Tuning a nanobody against Arabidopsis BUB3.3

The starting design is a 121-residue nanobody that sits on the Arabidopsis thaliana mitotic checkpoint protein BUB3.3, mainly through its CDR2 and CDR3 loops. Every structure and outcome here comes from computational prediction, not measurement.

Target sequence: MSGDRLEFENPIEDAVSRLRFSPQSNNLLVASWDSYLRLYDVESSSLSLELNSQAALLDCCFENESTSFTSGSDGFIRRYDLNAGTVDTIGRHDDISTSIVYSYEKGEVISTGFDEKIKFWDTRQRESLVFSTDAGGAVGCVTVSGNNLVVCVDASMHIYDLRNLDEAFQSYASQVEVPIRCITSVPYSRGYAVGSVDGRVAVDFPNTSCSSEIKYSFRCHPKSRNGRLDGVCINAIEFSPCGSGTFVTGDNEGYVISWNAKSRRRLNELPRYSNSIASLAFDHTGELLAIASSHTYQDAKEKEEAPQVFIHRL

Starting nanobody: QVQLQESGGGLVQPGGSLRLSCAASGFTFDSYAMSWVRQAPGEGREWVSSISWSGGSTYYADSVKGRFTIARDNVKNTLYLLMDSLKSDDTAVYYCAKHSYGLPWSRFDYWGQGTQVTVSS

This is the structural model for those sequences.
Amino acid sequence: MSGDRLEFENPIEDAVSRLRFSPQSNNLLVASWDSYLRLYDVESSSLSLELNSQAALLDCCFENESTSFTSGSDGFIRRYDLNAGTVDTIGRHDDISTSIVYSYEKGEVISTGFDEKIKFWDTRQRESLVFSTDAGGAVGCVTVSGNNLVVCVDASMHIYDLRNLDEAFQSYASQVEVPIRCITSVPYSRGYAVGSVDGRVAVDFPNTSCSSEIKYSFRCHPKSRNGRLDGVCINAIEFSPCGSGTFVTGDNEGYVISWNAKSRRRLNELPRYSNSIASLAFDHTGELLAIASSHTYQDAKEKEEAPQVFIHRL
Amino acid sequence: QVQLQESGGGLVQPGGSLRLSCAASGFTFDSYAMSWVRQAPGEGREWVSSISWSGGSTYYADSVKGRFTIARDNVKNTLYLLMDSLKSDDTAVYYCAKHSYGLPWSRFDYWGQGTQVTVSS
Repeated sequence: MSGDRLEFENPIEDAVSRLRFSPQSNNLLVASWDSYLRLYDVESSSLSLELNSQAALLDCCFENESTSFTSGSDGFIRRYDLNAGTVDTIGRHDDISTSIVYSYEKGEVISTGFDEKIKFWDTRQRESLVFSTDAGGAVGCVTVSGNNLVVCVDASMHIYDLRNLDEAFQSYASQVEVPIRCITSVPYSRGYAVGSVDGRVAVDFPNTSCSSEIKYSFRCHPKSRNGRLDGVCINAIEFSPCGSGTFVTGDNEGYVISWNAKSRRRLNELPRYSNSIASLAFDHTGELLAIASSHTYQDAKEKEEAPQVFIHRL
Repeated sequence: QVQLQESGGGLVQPGGSLRLSCAASGFTFDSYAMSWVRQAPGEGREWVSSISWSGGSTYYADSVKGRFTIARDNVKNTLYLLMDSLKSDDTAVYYCAKHSYGLPWSRFDYWGQGTQVTVSS
């Protein structure tokens, strides 16, 4: 297996839900079901802080180097002051809140939940909740890129224009035809790459006018290597920020595989990790890959050994 | 400390109805998912139904779907199981179970003492 294992003052006691690097530094957020948000300085190989809360944390994001947010199993949206080491709540979904992202274009936090709502938060306002709209179903994953917010519901991408939130979302059916488990923006285009519950990746280009942007899909494992009919769930998909077209997938069998989206080639496969791959993150330079080897609760057959986080140098 | 007290069990004829209740205390009830789990004589525990912390998402085992309804009252801190069209196969001790989180697929951490449901002709 590959990379340097991170050490924490309070060992991770339940699933890692999300890893995120700062867009400006090698600070890494680790969100866990054990209710801790952890901030790790990968450059110095040291834990900066651990902040406990009252619920399983299901996603996290940076606003900036001093502020981050989480979504939780209790529906609360929490704001973290990373300098003061404090946490407070800014609002709540009416059910489980599964995803949270920050839009630098709008300067707002965007969260989704099982209440089928998309909520927009602006902590610069007296009332943090500034807008709420329907997701059109239970949200499986979310990405934001520029003025576009994409919310995945089953096998469809629900695309919102952040400049015109009063208008209905655009529905785009993914080629995978089964529930989308993860999504990321293609950094050199207006495309999106999705990973499915049955082990497929699709690269889609909603609303493209460019004839060279041709959608495609493939299985991460050939059927002869996977004896199960359902395939192996793709839990994470992330592009390198370098623009080379390199992206990585992480799956329920503990495989991290790199690909090139431009050449459509499989590049490399890391030695298998002991748990499912729950999350992947590139640092802002593309030189580091953070890897969460952790159960995800998405498959009852998953091993539930101690979750671990690794830093792999590229 | 966490306490879960079931009630409402009893003897009922096939086709009959019962409503089980589970009074909860010692924790913030509306922060956690809840479940009903049953155990027939000589068998392991069988999951019956789960409900998210808000009550907005409910789940049922295939064996009870369409006949049982799970509900919660977050003001009264009470979990319910409405059982209709009861069959002899439903005879079991029914347990109220608290999940570790607000998610109905998370692990159980506390259980009640159970209430007996007997369906006999």

Numbering runs sequentially along each chain, with no antibody scheme. Residues belong to the binder unless marked as the target's.

In CDR2, S52, S54 and S57 hydrogen-bond to target D95, while W53 lies against target D74, R92, D94 and D95. In CDR3, Y101 hydrogen-bonds to target D14 and the W33 backbone, and L103 fills a largely hydrophobic patch formed by target W33, L58, S73 and I96. W105 rests on target F114 and Y297, and R107 forms a salt bridge with target E304. Each candidate is built on the best design so far, called the baseline, and compared with it.

The first candidate is D30→S + S100→K. The backbone of D30, in CDR1, hydrogen-bonds to target R92, while S100, in CDR3, has no stable contact. It ranks about level, so the start remains the baseline. The bond to target R92 goes and the lysine finds no partner, which suggests that bond is dispensable.

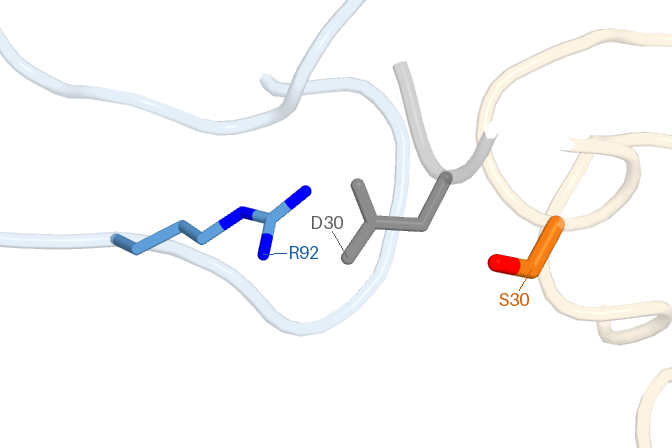
D30→S beside target R92, with the old side chain gray, the new one orange and the target blue. Here and below, any dashes link polar atoms that lie close in one sampled model; the text counts only contacts that most of the models share.

Next, D30→S + S31→T replaces the same aspartate and a neighbor that grazes target D74. This ranks slightly higher and becomes the baseline. Neither new residue holds on to the target. Farther away, S106 now meets target W33 and R107 meets target Y297, so any benefit seems indirect.

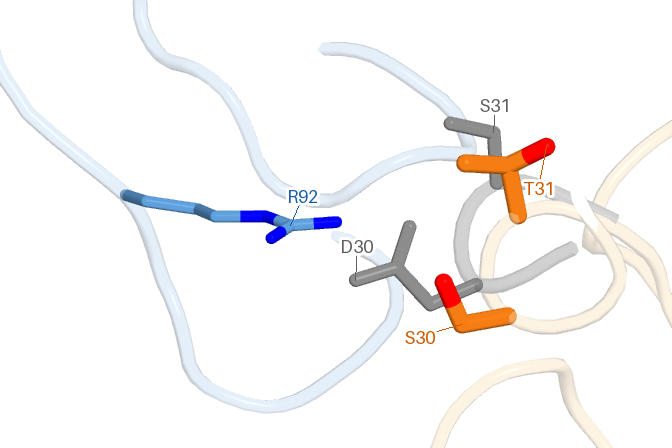
D30→S + S31→T, shown with target R92.

T31→S + Y32→F + S100→K changes three residues with no lasting target contact. The ranking hardly moves, and the baseline stays. None of the replacements engages the target either. W105 gains contact with target I96 while S52 and S57 lose their bonds to target D95, possibly an even trade.

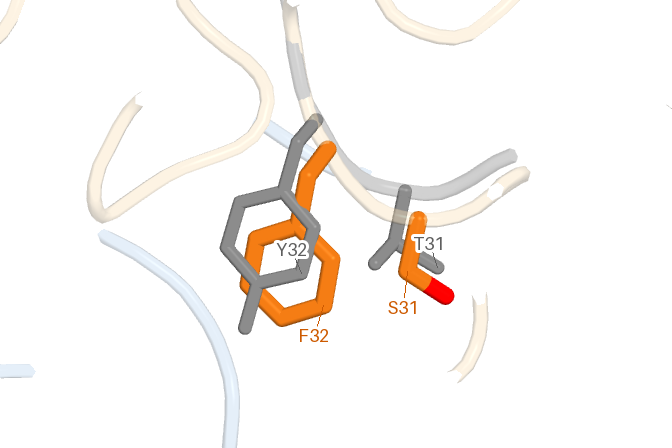
T31→S + Y32→F, with no target residue near enough to draw.

T31→S + S106→Q restores the CDR1 serine and lengthens a CDR3 residue that rests on target W33. The candidate ranks far higher, and both swaps carry forward. Q106 keeps that packing and hydrogen-bonds to target D14 and the W33 backbone, taking over from Y101, which now touches target D34 and S35. W53 also gains a bond to the target D74 backbone. The reach of the glutamine amide is a plausible explanation, though the swap is not tested alone.

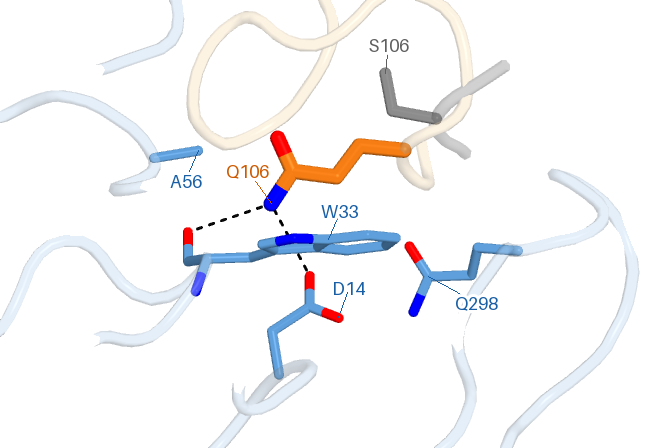
S106→Q among target D14, W33, A56 and Q298.

Q106→S + F108→Y exchanges that glutamine along with a CDR3 phenylalanine lying against target A300. It ranks far lower and is dropped. The pose shifts, leaving S106 and Y108 only brushing the target. Serine is probably too short to make the glutamine's bonds, although the tyrosine may share the blame.

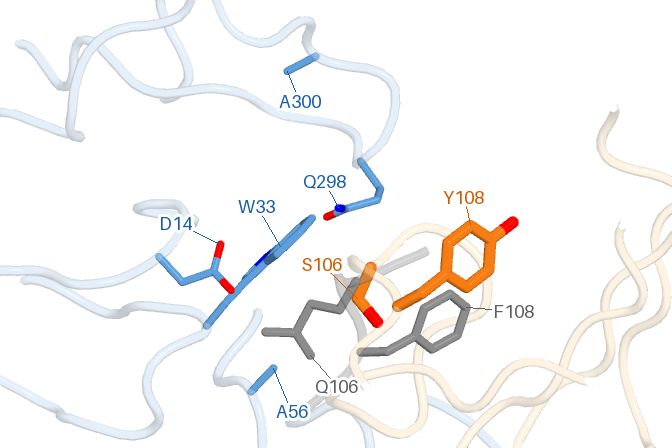
Q106→S + F108→Y with target D14, W33, Q298 and A300.

S31→E + Q106→S pairs the same glutamine swap with an acid where serine skims target D74. This also ranks far lower and is discarded. No reliable pose emerges, so there are no new contacts to read. Losing the amide and placing a negative charge near an aspartate could both contribute.

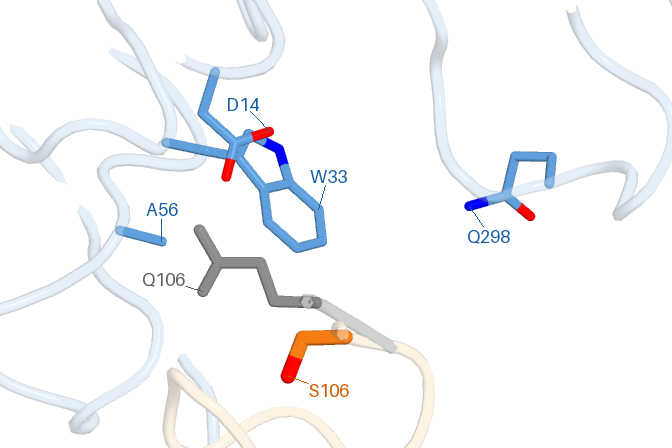
Q106→S near target D14, W33, A56 and Q298.

W53→Q + Q106→H alters both main loops. Besides its broad packing, W53 bonds to the backbone of target S73 and D74, while Q106 holds target D14 and W33. The result ranks far below the baseline, which stands. Again the pose is uncertain. Removing the large indole ring is a likely cost, but it cannot be separated from the histidine's effect.

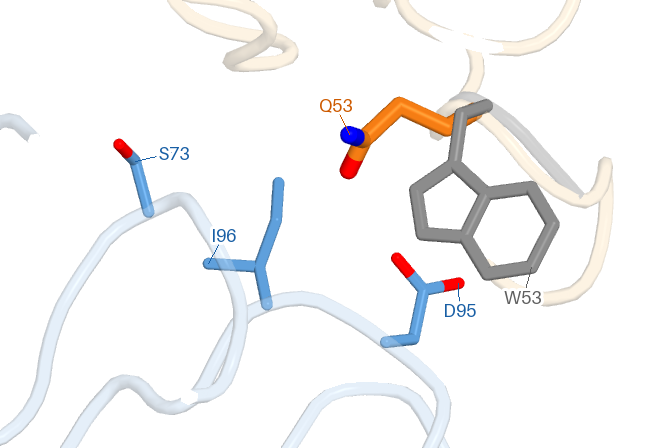
W53→Q near target S73, D95 and I96, with the old binder overlaid on the new pose.

Y32→F + Y59→F + S100→K + L103→M + Q106→A is a broader change. Y32 has no stable contact, Y59 in CDR2 grazes target F114, S100 grazes target D14, L103 fills the hydrophobic patch, and Q106 bonds to target D14 and W33. The combination ranks higher and becomes the baseline.

K100 now forms a salt bridge with target D14, and Y101 recovers its bonds to target D14 and W33. F59 settles against target F114, and M103 against target W33, A56 and I96. The lysine and tyrosine may make up for the missing glutamine. Since S100→K found no partner in earlier candidates, its role appears to depend on the surrounding residues.

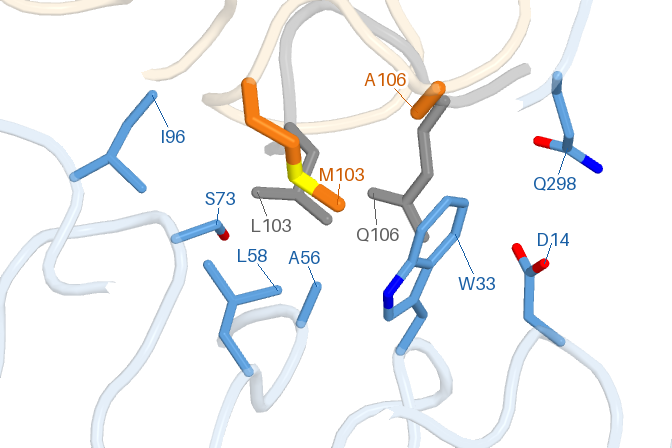
L103→M + Q106→A with target D14, W33, A56, L58, S73 and I96.

Y101→W, on its own, enlarges the ring that bonds to target D14 and W33 and leans on target A56. The rank is essentially unchanged, so tyrosine stays. Tryptophan still bonds to target D14 and spreads onto target D34 and A55, but the salt bridges from K100 and R107 disappear. The extra packing may just offset those losses.

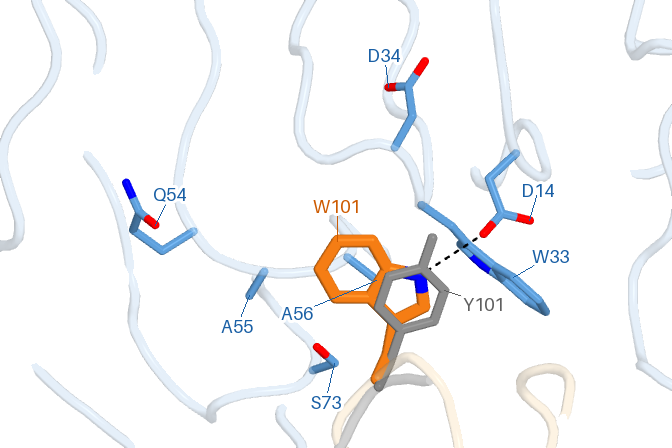
Y101→W among target D14, W33, D34, A55 and A56.

F32→Y + K100→R changes a noncontacting CDR1 ring and the lysine paired with target D14. It ranks alongside the baseline and is not kept. Arginine makes the same salt bridge, suggesting that the positive charge matters more than the shape of the group carrying it.

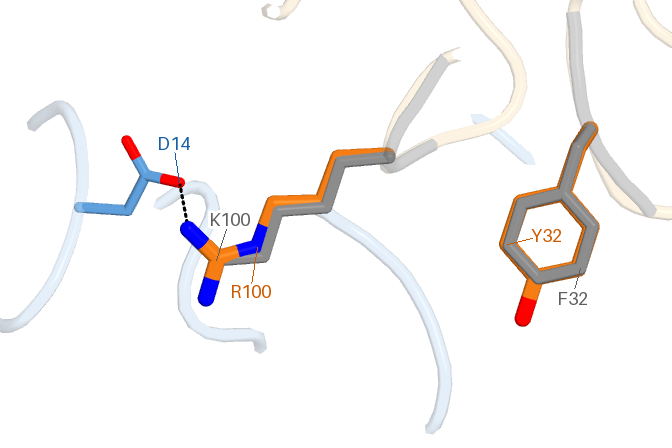
K100→R + F32→Y, shown with target D14.

In F32→Y + S57→T + M103→V, the same ring swap accompanies changes to the serine bonded to target D95 and the methionine in the hydrophobic patch. This one ranks lower and is set aside. T57 keeps the bonds and reaches target F114, but F59 loses its contact there. V103 touches target W33, S73 and I96 but not A56. Valine may be too short, or threonine may disturb its neighbors.

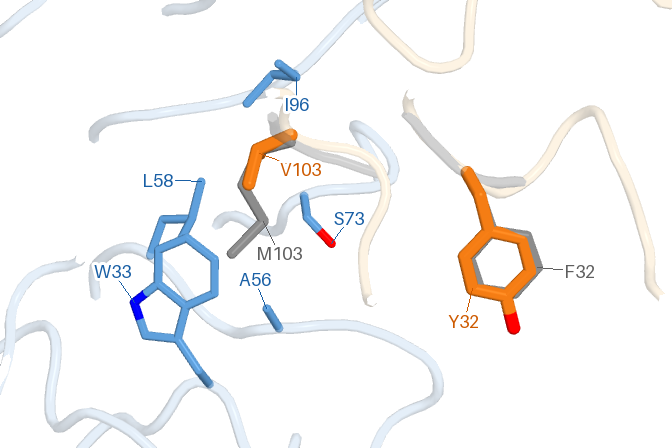
M103→V + F32→Y with target W33, A56, L58, S73 and I96.

H99→Y is a single swap near the start of CDR3, where histidine makes no persistent target contact. It ranks far lower, so H99 stays. Tyrosine makes no such contact either, yet K100 loses its salt bridge, Y101 its packing against target D14, and F59 its contact with target F114. H99 probably supports the loop shape that positions other side chains.

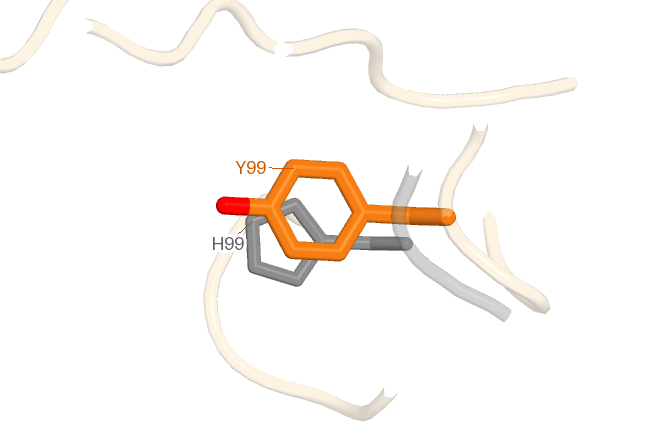
H99→Y, with no target residue within drawing distance.

F32→Y + G56→K + M103→I involves the noncontacting ring, a CDR2 glycine that skims target D95, and the methionine on target W33, A56 and I96. It ranks higher and takes over as the baseline. K56 lies along target D115 and E116, an acidic stretch that should suit lysine, though no salt bridge appears. I103 meets target W33 and S73. S57 switches its bonding from target D95 to the target F114 backbone, and P104 also touches that phenylalanine. The wider footprint may explain the gain, but no swap is isolated.

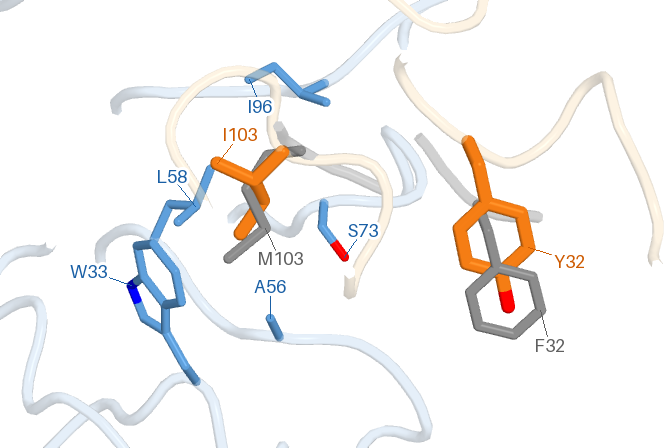
M103→I + F32→Y with target W33, A56, L58, S73 and I96.

K56→G + S57→T + T58→K rewrites part of CDR2, where K56 touches target D115 and E116, S57 holds target F114, and T58 has no regular partner. The candidate ranks lower and is not adopted. Glycine gives up the acidic stretch, T57 bonds to target D95, and F59 leaves target F114. K58 finds nothing to hold, so a lysine two positions along apparently cannot stand in for K56.

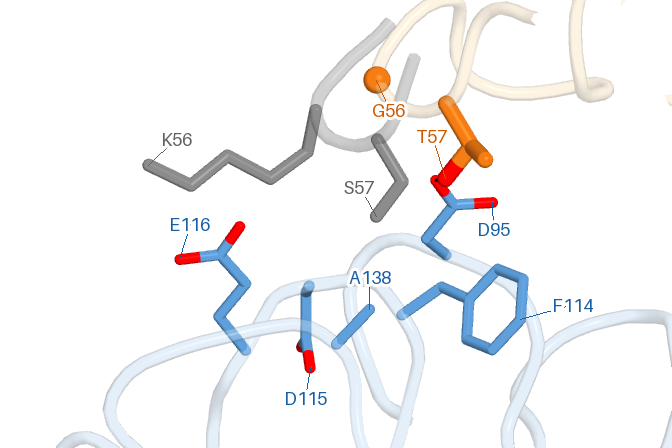
S57→T + K56→G beside target D95, F114, D115, E116 and A138.

K56→G + F59→W removes the same lysine and enlarges the ring resting on target F114. Again the rank is lower, and the baseline holds. W59 keeps that contact, but S57 stops packing there and G56 only skims target D95. Two lower-ranked candidates now share K56→G, which points to a useful lysine without proving it.

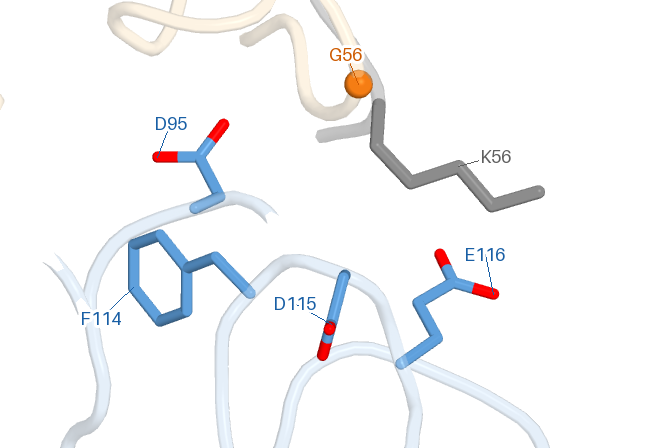
K56→G near target D95, F114, D115 and E116.

S52→T + S57→T adds a methyl group to each of two CDR2 serines, bonded respectively to target D95 and the target F114 backbone. The pair ranks lower and is left behind. Both bonds survive, and T52 adds packing against target D95 and I96. However, S54 loses its backbone bond to target D95, K56 leaves target E116, and P104 leaves target F114. The added bulk may unsettle a closely fitted loop.

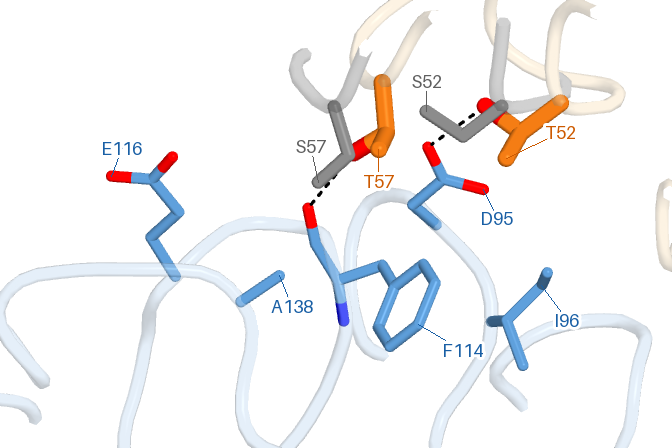
S52→T + S57→T with target D95, I96, F114, E116 and A138.

S57→T + T58→K + R107→Q changes the serine on target F114, its noncontacting neighbor, and the CDR3 arginine that bonds to target Y297 and pairs with target E304. It ranks about the same, leaving the baseline in place. Q107 keeps target Y297 but loses the salt bridge, while T57 extends to target A138. Either the bridge contributes little or the new packing compensates.

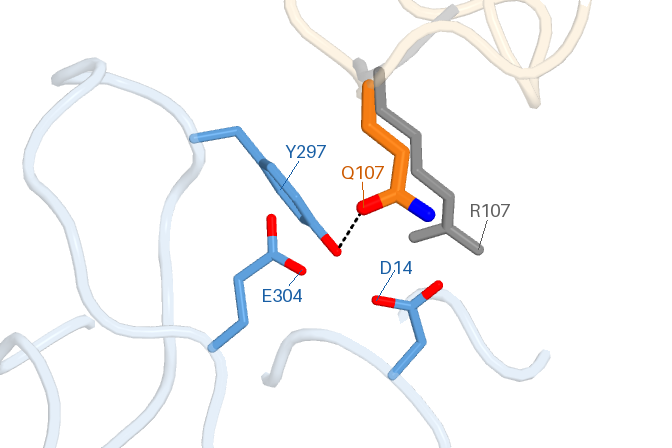
R107→Q beside target D14, Y297 and E304.

F27→G + S57→I + R107→K + Y110→H revisits that serine and arginine, along with F27 in CDR1 and Y110 in CDR3, neither of which has a stable contact. It ranks slightly higher and is kept. I57 trades a hydrogen bond for packing across target F114, E116 and A138, and K107 retains the salt bridge to target E304. G27 and H110 remain unengaged. The added nonpolar contact may account for the small gain, though the four swaps are not separated.

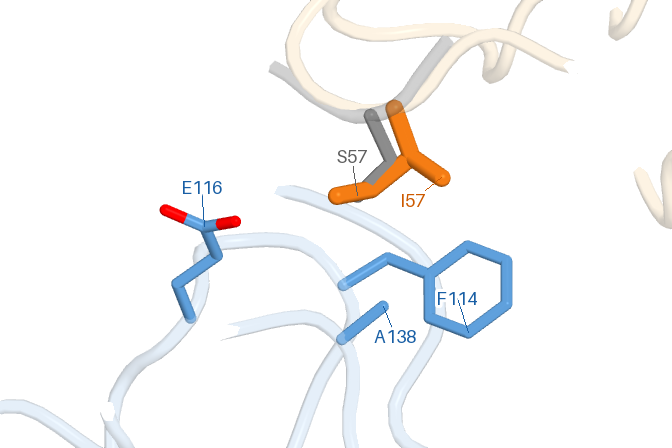
S57→I against target F114, E116 and A138.

That candidate is the best overall, ranking far higher than the start with a confidently predicted interface. Its net changes are F27→G + D30→S + G56→K + S57→I + Y59→F + S100→K + L103→I + S106→A + R107→K + Y110→H.

Final nanobody: QVQLQESGGGLVQPGGSLRLSCAASGGTFSSYAMSWVRQAPGEGREWVSSISWSGKITFYADSVKGRFTIARDNVKNTLYLLMDSLKSDDTAVYYCAKHKYGIPWAKFDHWGQGTQVTVSS

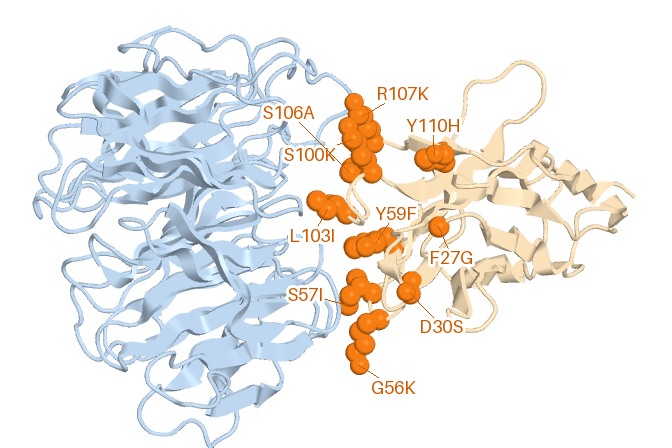
The final complex, with the target pale blue, the binder pale orange and side chains that differ from the start as orange spheres.

For this target, the predictions favor an interface carried by CDR2 and CDR3, with little direct help from CDR1. In CDR2, they favor small hydroxyl side chains at 52 and 54 around target D95, with tryptophan between them. Lysine at 56 suits target D115 and E116, while I57, F59 and the CDR3 residues P104 and W105 give target F114 nonpolar company.

In CDR3, they favor an aromatic hydrogen-bond donor at 101 and a hydrophobic residue such as isoleucine or methionine at 103, against target W33. Target D14 is served either by glutamine at 106 or by Y101 with alanine at 106, in some designs helped by a positive charge at 100. Lysine or arginine at 107 pairs with target E304, though that bridge appears optional.

The clearest swap to avoid is H99→Y, which is costly even without a direct contact. Replacing W53, returning K56 to glycine, cutting Q106 back to serine, and introducing E31, T52 or V103 all accompany lower predicted ranks, but only in combinations, so their individual costs remain uncertain.